# A helical minibinder against a DUF3168 domain-containing protein

The surface this binder covers is a stretch of β-sheet and its flanking loops on a DUF3168 domain-containing protein, with exposed hydrophobic side chains lying among polar and charged ones. The 64-residue binder lays two helices across it.

Target sequence: MKKIDEFIAGKLIEACGKQVNVSPVIAKENVKLPLIIYACESFEAVHTKTKLEGYWSNYTIDIYTETHEEGSALSDKVIDALDGVQSEIVEQCTIESGSVDYTTCYIHTLKFRLAHE

Starting binder: MSSSSSSELSLSILRHLVERFESIMEKFKGLAPNGDDPENATLYAEYAELARALRELLERRERQ

All structures and outcomes here are computed predictions, and none is measured. Each design is compared with the template, the best binder up to that point. Mutations are always in the binder, and target residues are labeled as such.

## Leu17Thr and Asp37Phe

Leu17, in the first helix, rests on target Ile37 and Tyr64, while loop residue Asp37 hydrogen-bonds to target Tyr55. Under these two mutations, predicted affinity goes down. The design cannot be placed reliably, and either lost hydrophobic bulk or the lost polar group could be responsible.

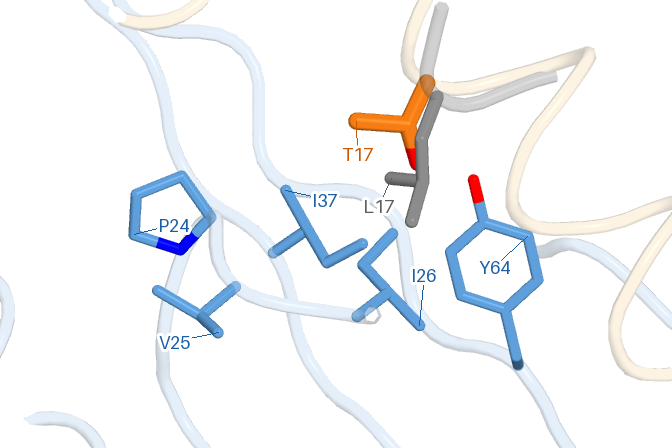
Leu17Thr near target Ile37 and Tyr64, with the old side chain gray, the new one orange and target residues blue. Here and below, any dashes link polar atoms that lie close in one sampled model; the text goes by what most predictions agree on, which may be fewer bonds.

## Lys27Arg

Lys27, further along the first helix, forms a salt bridge with target Glu41. Arginine is predicted to be unfavorable for binding. Its placement is uncertain, and since the charge is preserved, the contacts offer no explanation.

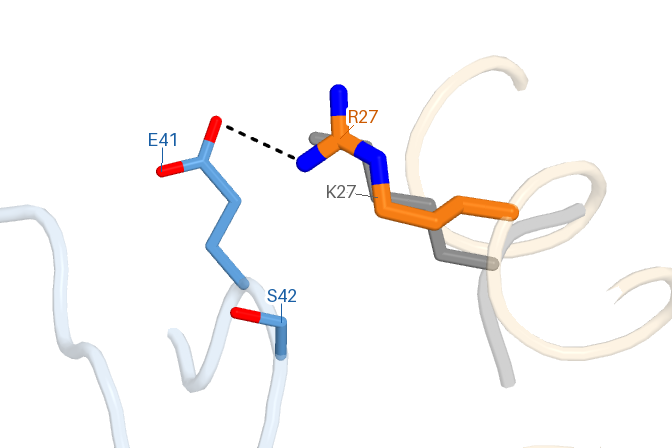
Lys27Arg beside target Glu41 and Ser42.

## Arg20Trp, Phe21Met and Glu39Ala

In the first helix, Arg20 pairs with target Asp62, and Phe21 lies on target Ile37 and Ala39. Glu39, in the second, grazes target Met1. Modelled binding is greatly diminished by the three mutations. No dependable pose emerges, though giving up a salt bridge and an aromatic contact together is a plausible cause.

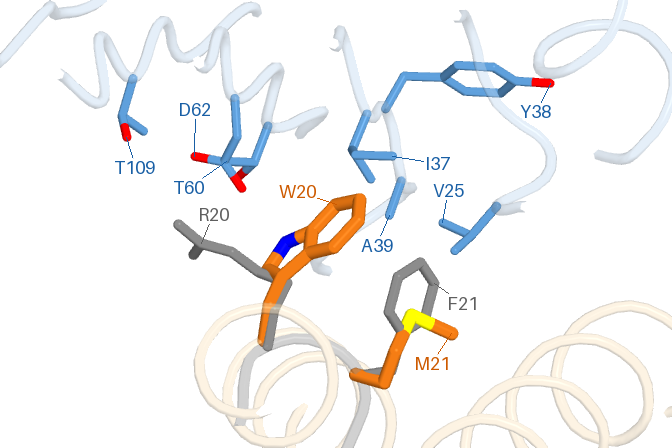
Arg20Trp and Phe21Met, overlaid on the template's pose, near target Ile37, Ala39 and Asp62.

## Leu9Met and Ser10Val

Early in the first helix, Leu9 touches target Leu33, Thr104 and Cys105, and Ser10 hydrogen-bonds to the backbone of target Val31. The pair is predicted to be beneficial and becomes the template. Met9 keeps the same partners, Val10 packs against target Val31, and Leu50 gains contact with target Pro24. These loops may prefer nonpolar cover, but the two contributions cannot be separated.

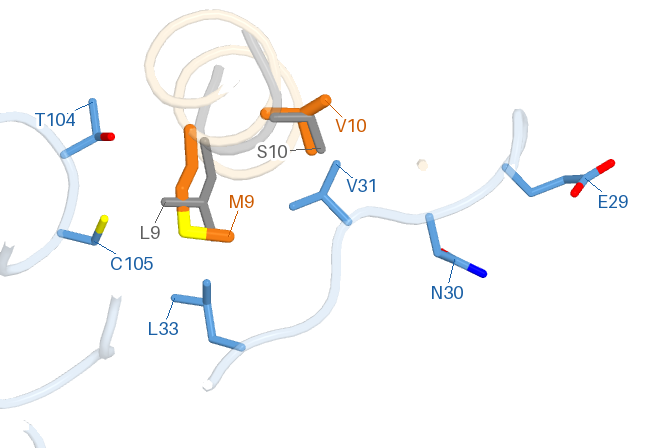
Leu9Met and Ser10Val among target Val31, Leu33, Thr104 and Cys105.

## Met9Phe

Met9 sits against target Leu33, Thr104 and Cys105. With phenylalanine there, computed affinity falls. The binding geometry is uncertain, but a rigid ring may fit poorly where leucine and methionine can adapt.

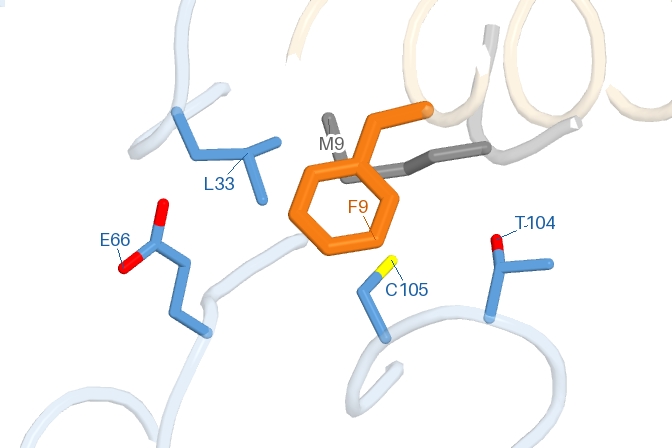
Met9Phe near target Leu33, Thr104 and Cys105.

## His16Glu and Lys27Glu

His16, in the first helix, hydrogen-bonds to target Tyr64 and packs against it and target Ile107. Lys27 pairs with target Glu41. The combination is unfavorable for predicted binding. Glu16 keeps the hydrogen bond but loses the packing, and Glu27 finds no stable partner. Two added carboxylates probably suit this acidic sheet poorly.

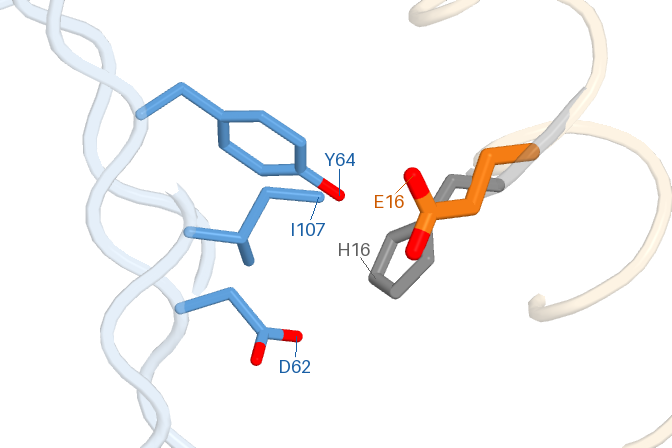
His16Glu near target Asp62, Tyr64 and Ile107.

## Leu54Ile

Leu54, in the second helix, has no consistent contact with the target. Predicted binding is diminished by isoleucine. Ile54 just reaches target Ile26, and although a few contacts appear elsewhere, Tyr47 stops packing on target Cys40. These mixed shifts leave the cause unclear.

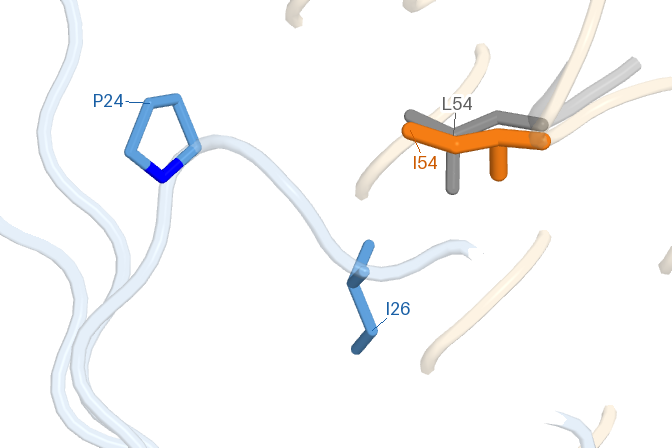
Leu54Ile near target Pro24 and Ile26.

## Ile13Ala

Ile13, in the first helix, contacts target Val31, Tyr64 and Cys105. Alanine is predicted to benefit binding and is carried forward. Ala13 touches only target Tyr64, while Met9 trades target Leu33 for target Glu66. Perhaps the smaller side chain lets the helix settle more comfortably.

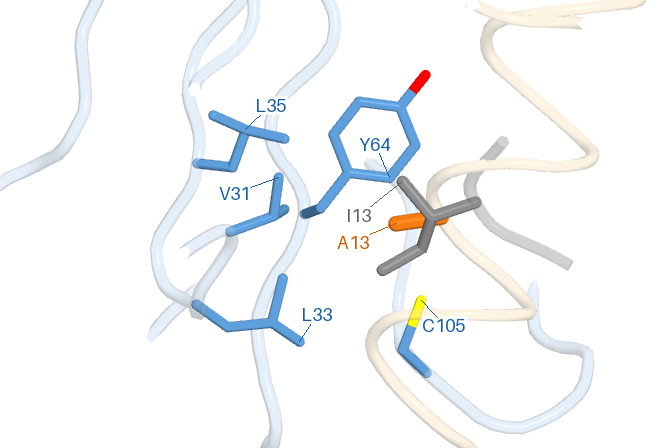
Ile13Ala among target Val31, Tyr64 and Cys105.

## Arg20Ser and Tyr47Trp

Arg20 bridges to target Asp62, close to the like charge of target Lys111. Tyr47, in the second helix, covers target Ala39 and Cys40 and hydrogen-bonds to the latter's backbone. Under these mutations, predicted affinity drops sharply. There is no trustworthy pose, but serine lacks the charge and tryptophan the hydroxyl, and either could matter.

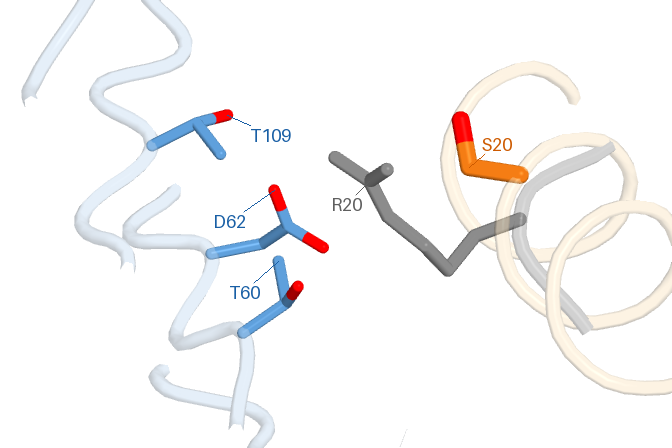
Arg20Ser, overlaid on the template's pose, near target Thr60, Asp62 and Thr109.

## Met9Gln, Val10Ala and Arg20Asp

Met9 touches target Glu66, Thr104 and Cys105, Val10 touches target Val31, and Arg20 pairs with target Asp62. This set is strongly unfavorable for modelled binding. The complex is too uncertain to read, though reduced nonpolar cover and an acid facing target Asp62 are both suspects.

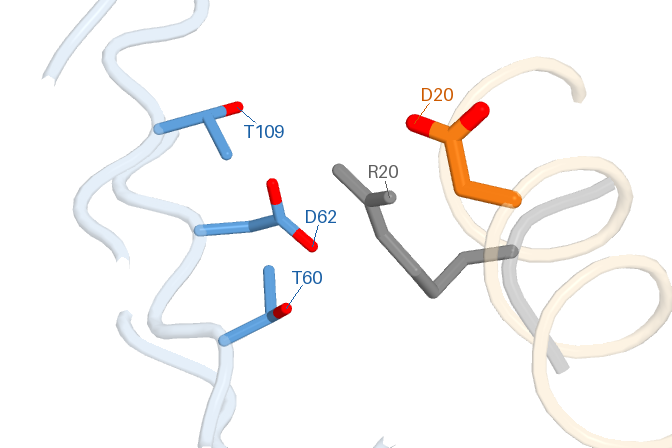
Arg20Asp, overlaid on the template's pose, near target Thr60, Asp62 and Thr109.

## Leu43Tyr

Leu43, in the second helix, lies against target Met1 and Phe43. Predicted binding is enhanced by tyrosine, which joins the template. Tyr43 keeps both partners and adds target Cys40, taking over that packing from Tyr47. The broader ring probably fills this hydrophobic patch better.

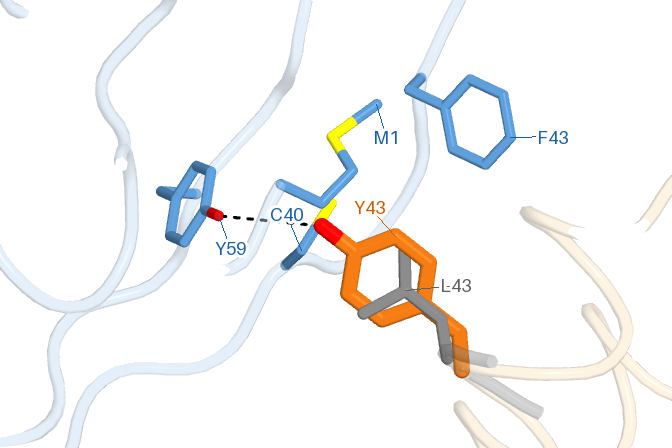
Leu43Tyr among target Met1, Cys40, Phe43 and Tyr59.

## Tyr43Asp

Tyr43 spans target Met1, Cys40 and Phe43. Aspartate is predicted to be severely detrimental to binding. Asp43 retains only target Met1, and Phe28 and Glu39 each lose a nearby contact. A short, charged side chain apparently cannot cover a patch that suits leucine and tyrosine.

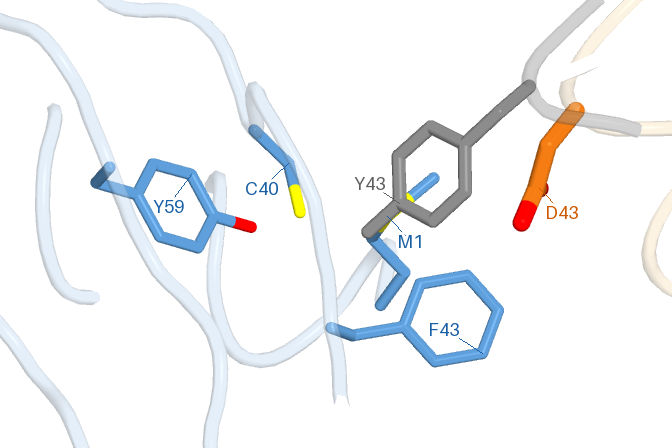
Tyr43Asp among target Met1, Cys40, Phe43 and Tyr59.

## Leu17Glu

Leu17 rests on target Ile37 and Tyr64. With glutamate, computed affinity goes down steeply. Glu17 keeps both contacts and even hydrogen-bonds to target Tyr64, but it also presses against target Asp62. Charge repulsion and the cost of burying a carboxylate likely outweigh the new bond.

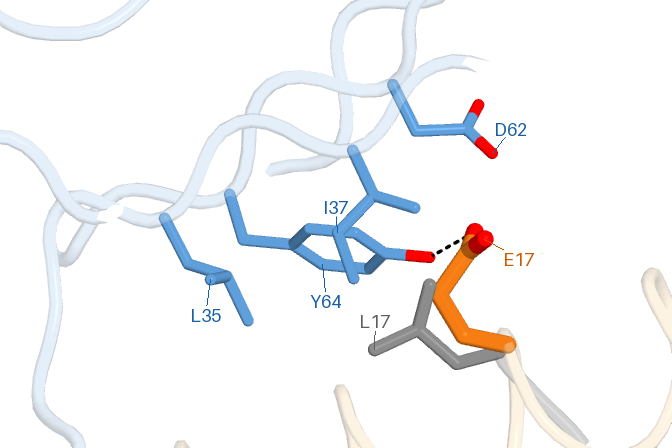
Leu17Glu near target Ile37, Asp62 and Tyr64.

## Asn40Trp

Asn40, early in the second helix, contacts target Phe43. Tryptophan is unfavorable for predicted binding. Trp40 touches the same ring, but Phe28 and Glu39 lose it, and Phe28 also leaves target Ser42. The indole seems to crowd out its neighbors.

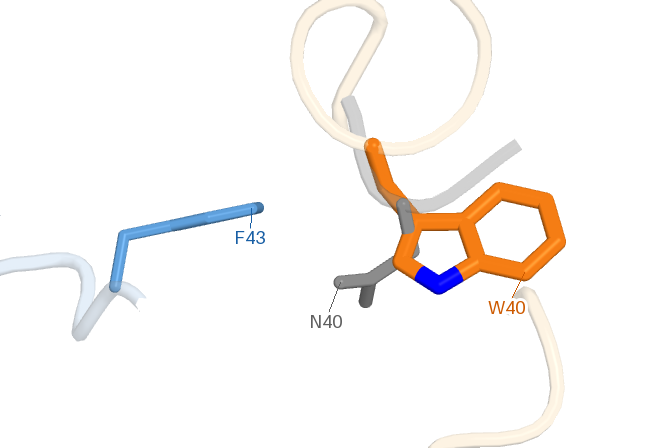
Asn40Trp beside target Phe43.

## Leu17Phe, Arg20Tyr and Glu46Tyr

Leu17 lies on target Ile37 and Tyr64, Arg20 pairs with target Asp62, and Glu46, in the second helix, sits near the like charge of target Asp5. Modelled binding is diminished by the three aromatics. Phe17 adds target Ile26 and Leu35, Tyr20 hydrogen-bonds to target Thr60, and Tyr46 touches target Met1 and hydrogen-bonds to target Asp5. However, the salt bridges from positions 20 and 27 both disappear, which may cost more than the new contacts return.

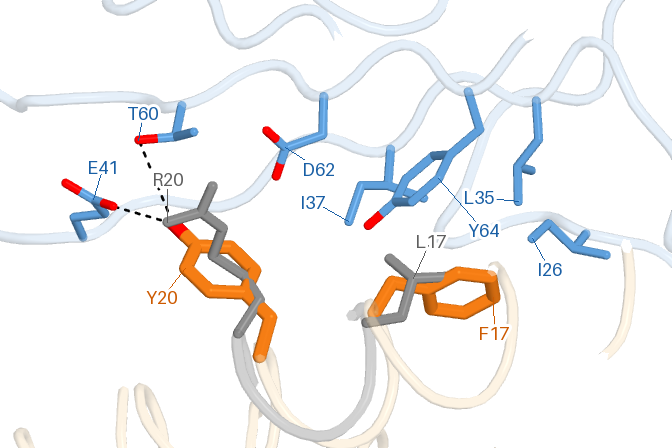
Leu17Phe and Arg20Tyr near target Ile37, Thr60, Asp62 and Tyr64.

## Met1Pro and Ser12Ala

The binder's Met1 has no lasting target contact. Ser12, in the first helix, hydrogen-bonds to target Thr103 and touches target Thr104. The pair is predicted to be roughly neutral and is not kept. Pro1 stays free and Ala12 retains only the packing, suggesting that the hydrogen bond contributes little.

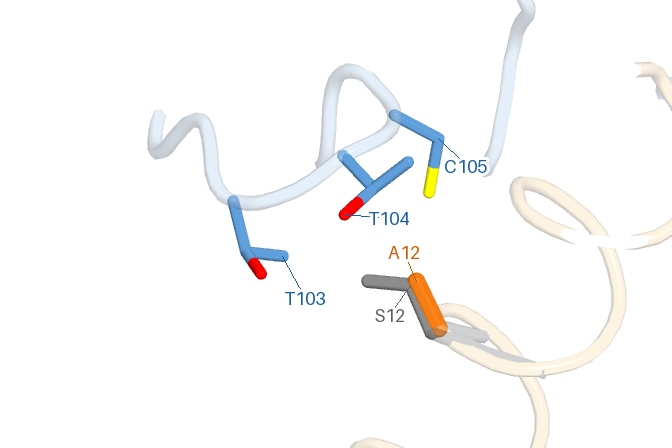
Ser12Ala beside target Thr103, Thr104 and Cys105.

## Ser6Arg, Leu50Asn and Leu54Val

Ser6, in the first helix, barely reaches target Glu66. In the second, Leu50 rests on target Pro24, and Leu54 has no stable partner. Under these mutations, predicted affinity goes up, and all three enter the template. Arg6 forms a salt bridge with target Glu66, Asn50 skims target Pro24 and Val25, and Val54 stays clear. Lys27 loses its bridge to target Glu41. The new charge pair is the likeliest source of the gain, although it is not tested alone.

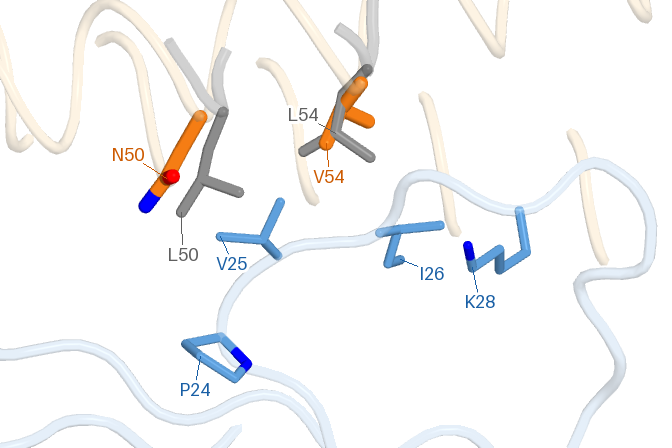
Leu50Asn and Leu54Val near target Pro24, Val25 and Ile26.

## Lys27Arg

Lys27 now only brushes target Glu41 and Ser42. Arginine is about neutral for predicted binding, so the template stands. Arg27 hydrogen-bonds to the backbone of target Glu41. The same mutation fared worse in the starting binder, possibly because lysine then had a salt bridge to lose.

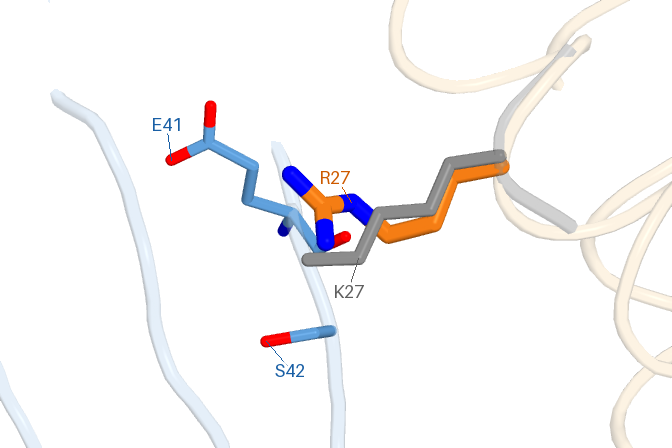
Lys27Arg beside target Glu41 and Ser42.

## Lys27Arg, Phe28Tyr and Leu57Glu

Lys27 grazes target Glu41 and Ser42, and Phe28, late in the first helix, covers those two and target Phe43. Leu57, in the second, touches target Ile26. Computed binding is essentially unaffected, and the mutations are not kept. Arg27 contacts target Ser42, Tyr28 adds hydrogen bonds to the target backbone from Cys40 to Ser42, and Glu57 still touches target Ile26. Meanwhile Val10 loses target Leu33 and Arg61 loses its bond to the backbone of target Glu29, so gains and losses may cancel.

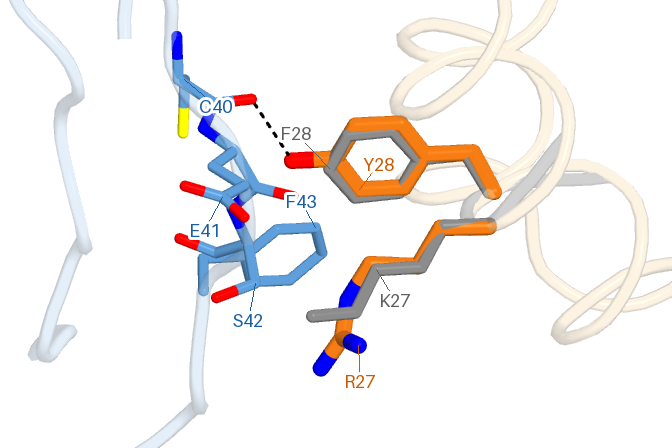
Phe28Tyr and Lys27Arg along target Cys40, Glu41, Ser42 and Phe43.

## What this target wants from a binder

The best design carries Ser6Arg, Leu9Met, Ser10Val, Ile13Ala, Leu43Tyr, Leu50Asn and Leu54Val. It is predicted to bind far better than the starting binder, with a confidently modelled interface.

Final binder: MSSSSRSEMVLSALRHLVERFESIMEKFKGLAPNGDDPENATYYAEYAENARAVRELLERRERQ

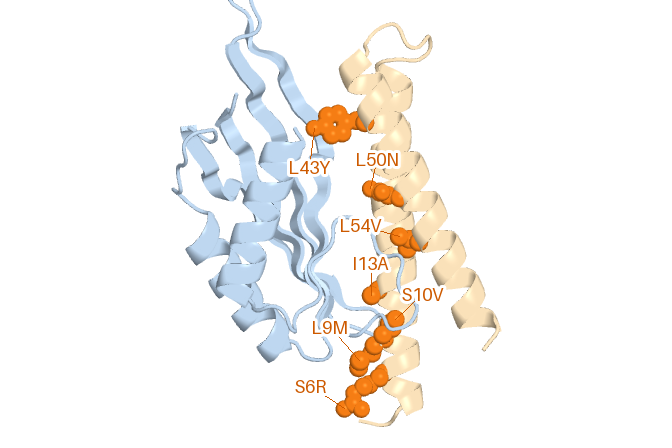
The final complex, with the target pale blue, the binder pale orange and the side chains that differ from the start as orange spheres.

Along the first helix, the predictions favor flexible Met9 and nonpolar Val10 against the target loops, a small residue at 13, and leucine at 17 over target Ile37. His16 on target Tyr64, Phe21 on target Ile37 and Phe28 by target Phe43 complete the packing, though none is varied alone. Arginines at 6 and 20 meet target Glu66 and Asp62. Every design that replaces Arg20 is predicted to bind more weakly, but each carries other mutations too.

On the second helix, the predictions favor tyrosine at 43, covering target Met1, Cys40 and Phe43, with Tyr47 bonded to the target backbone alongside. They disfavor acids at 17 and 43 and bulky rings at 9 and 40. Extra contacts are a poor guide here, since they do not seem to repay crowding or a misplaced charge.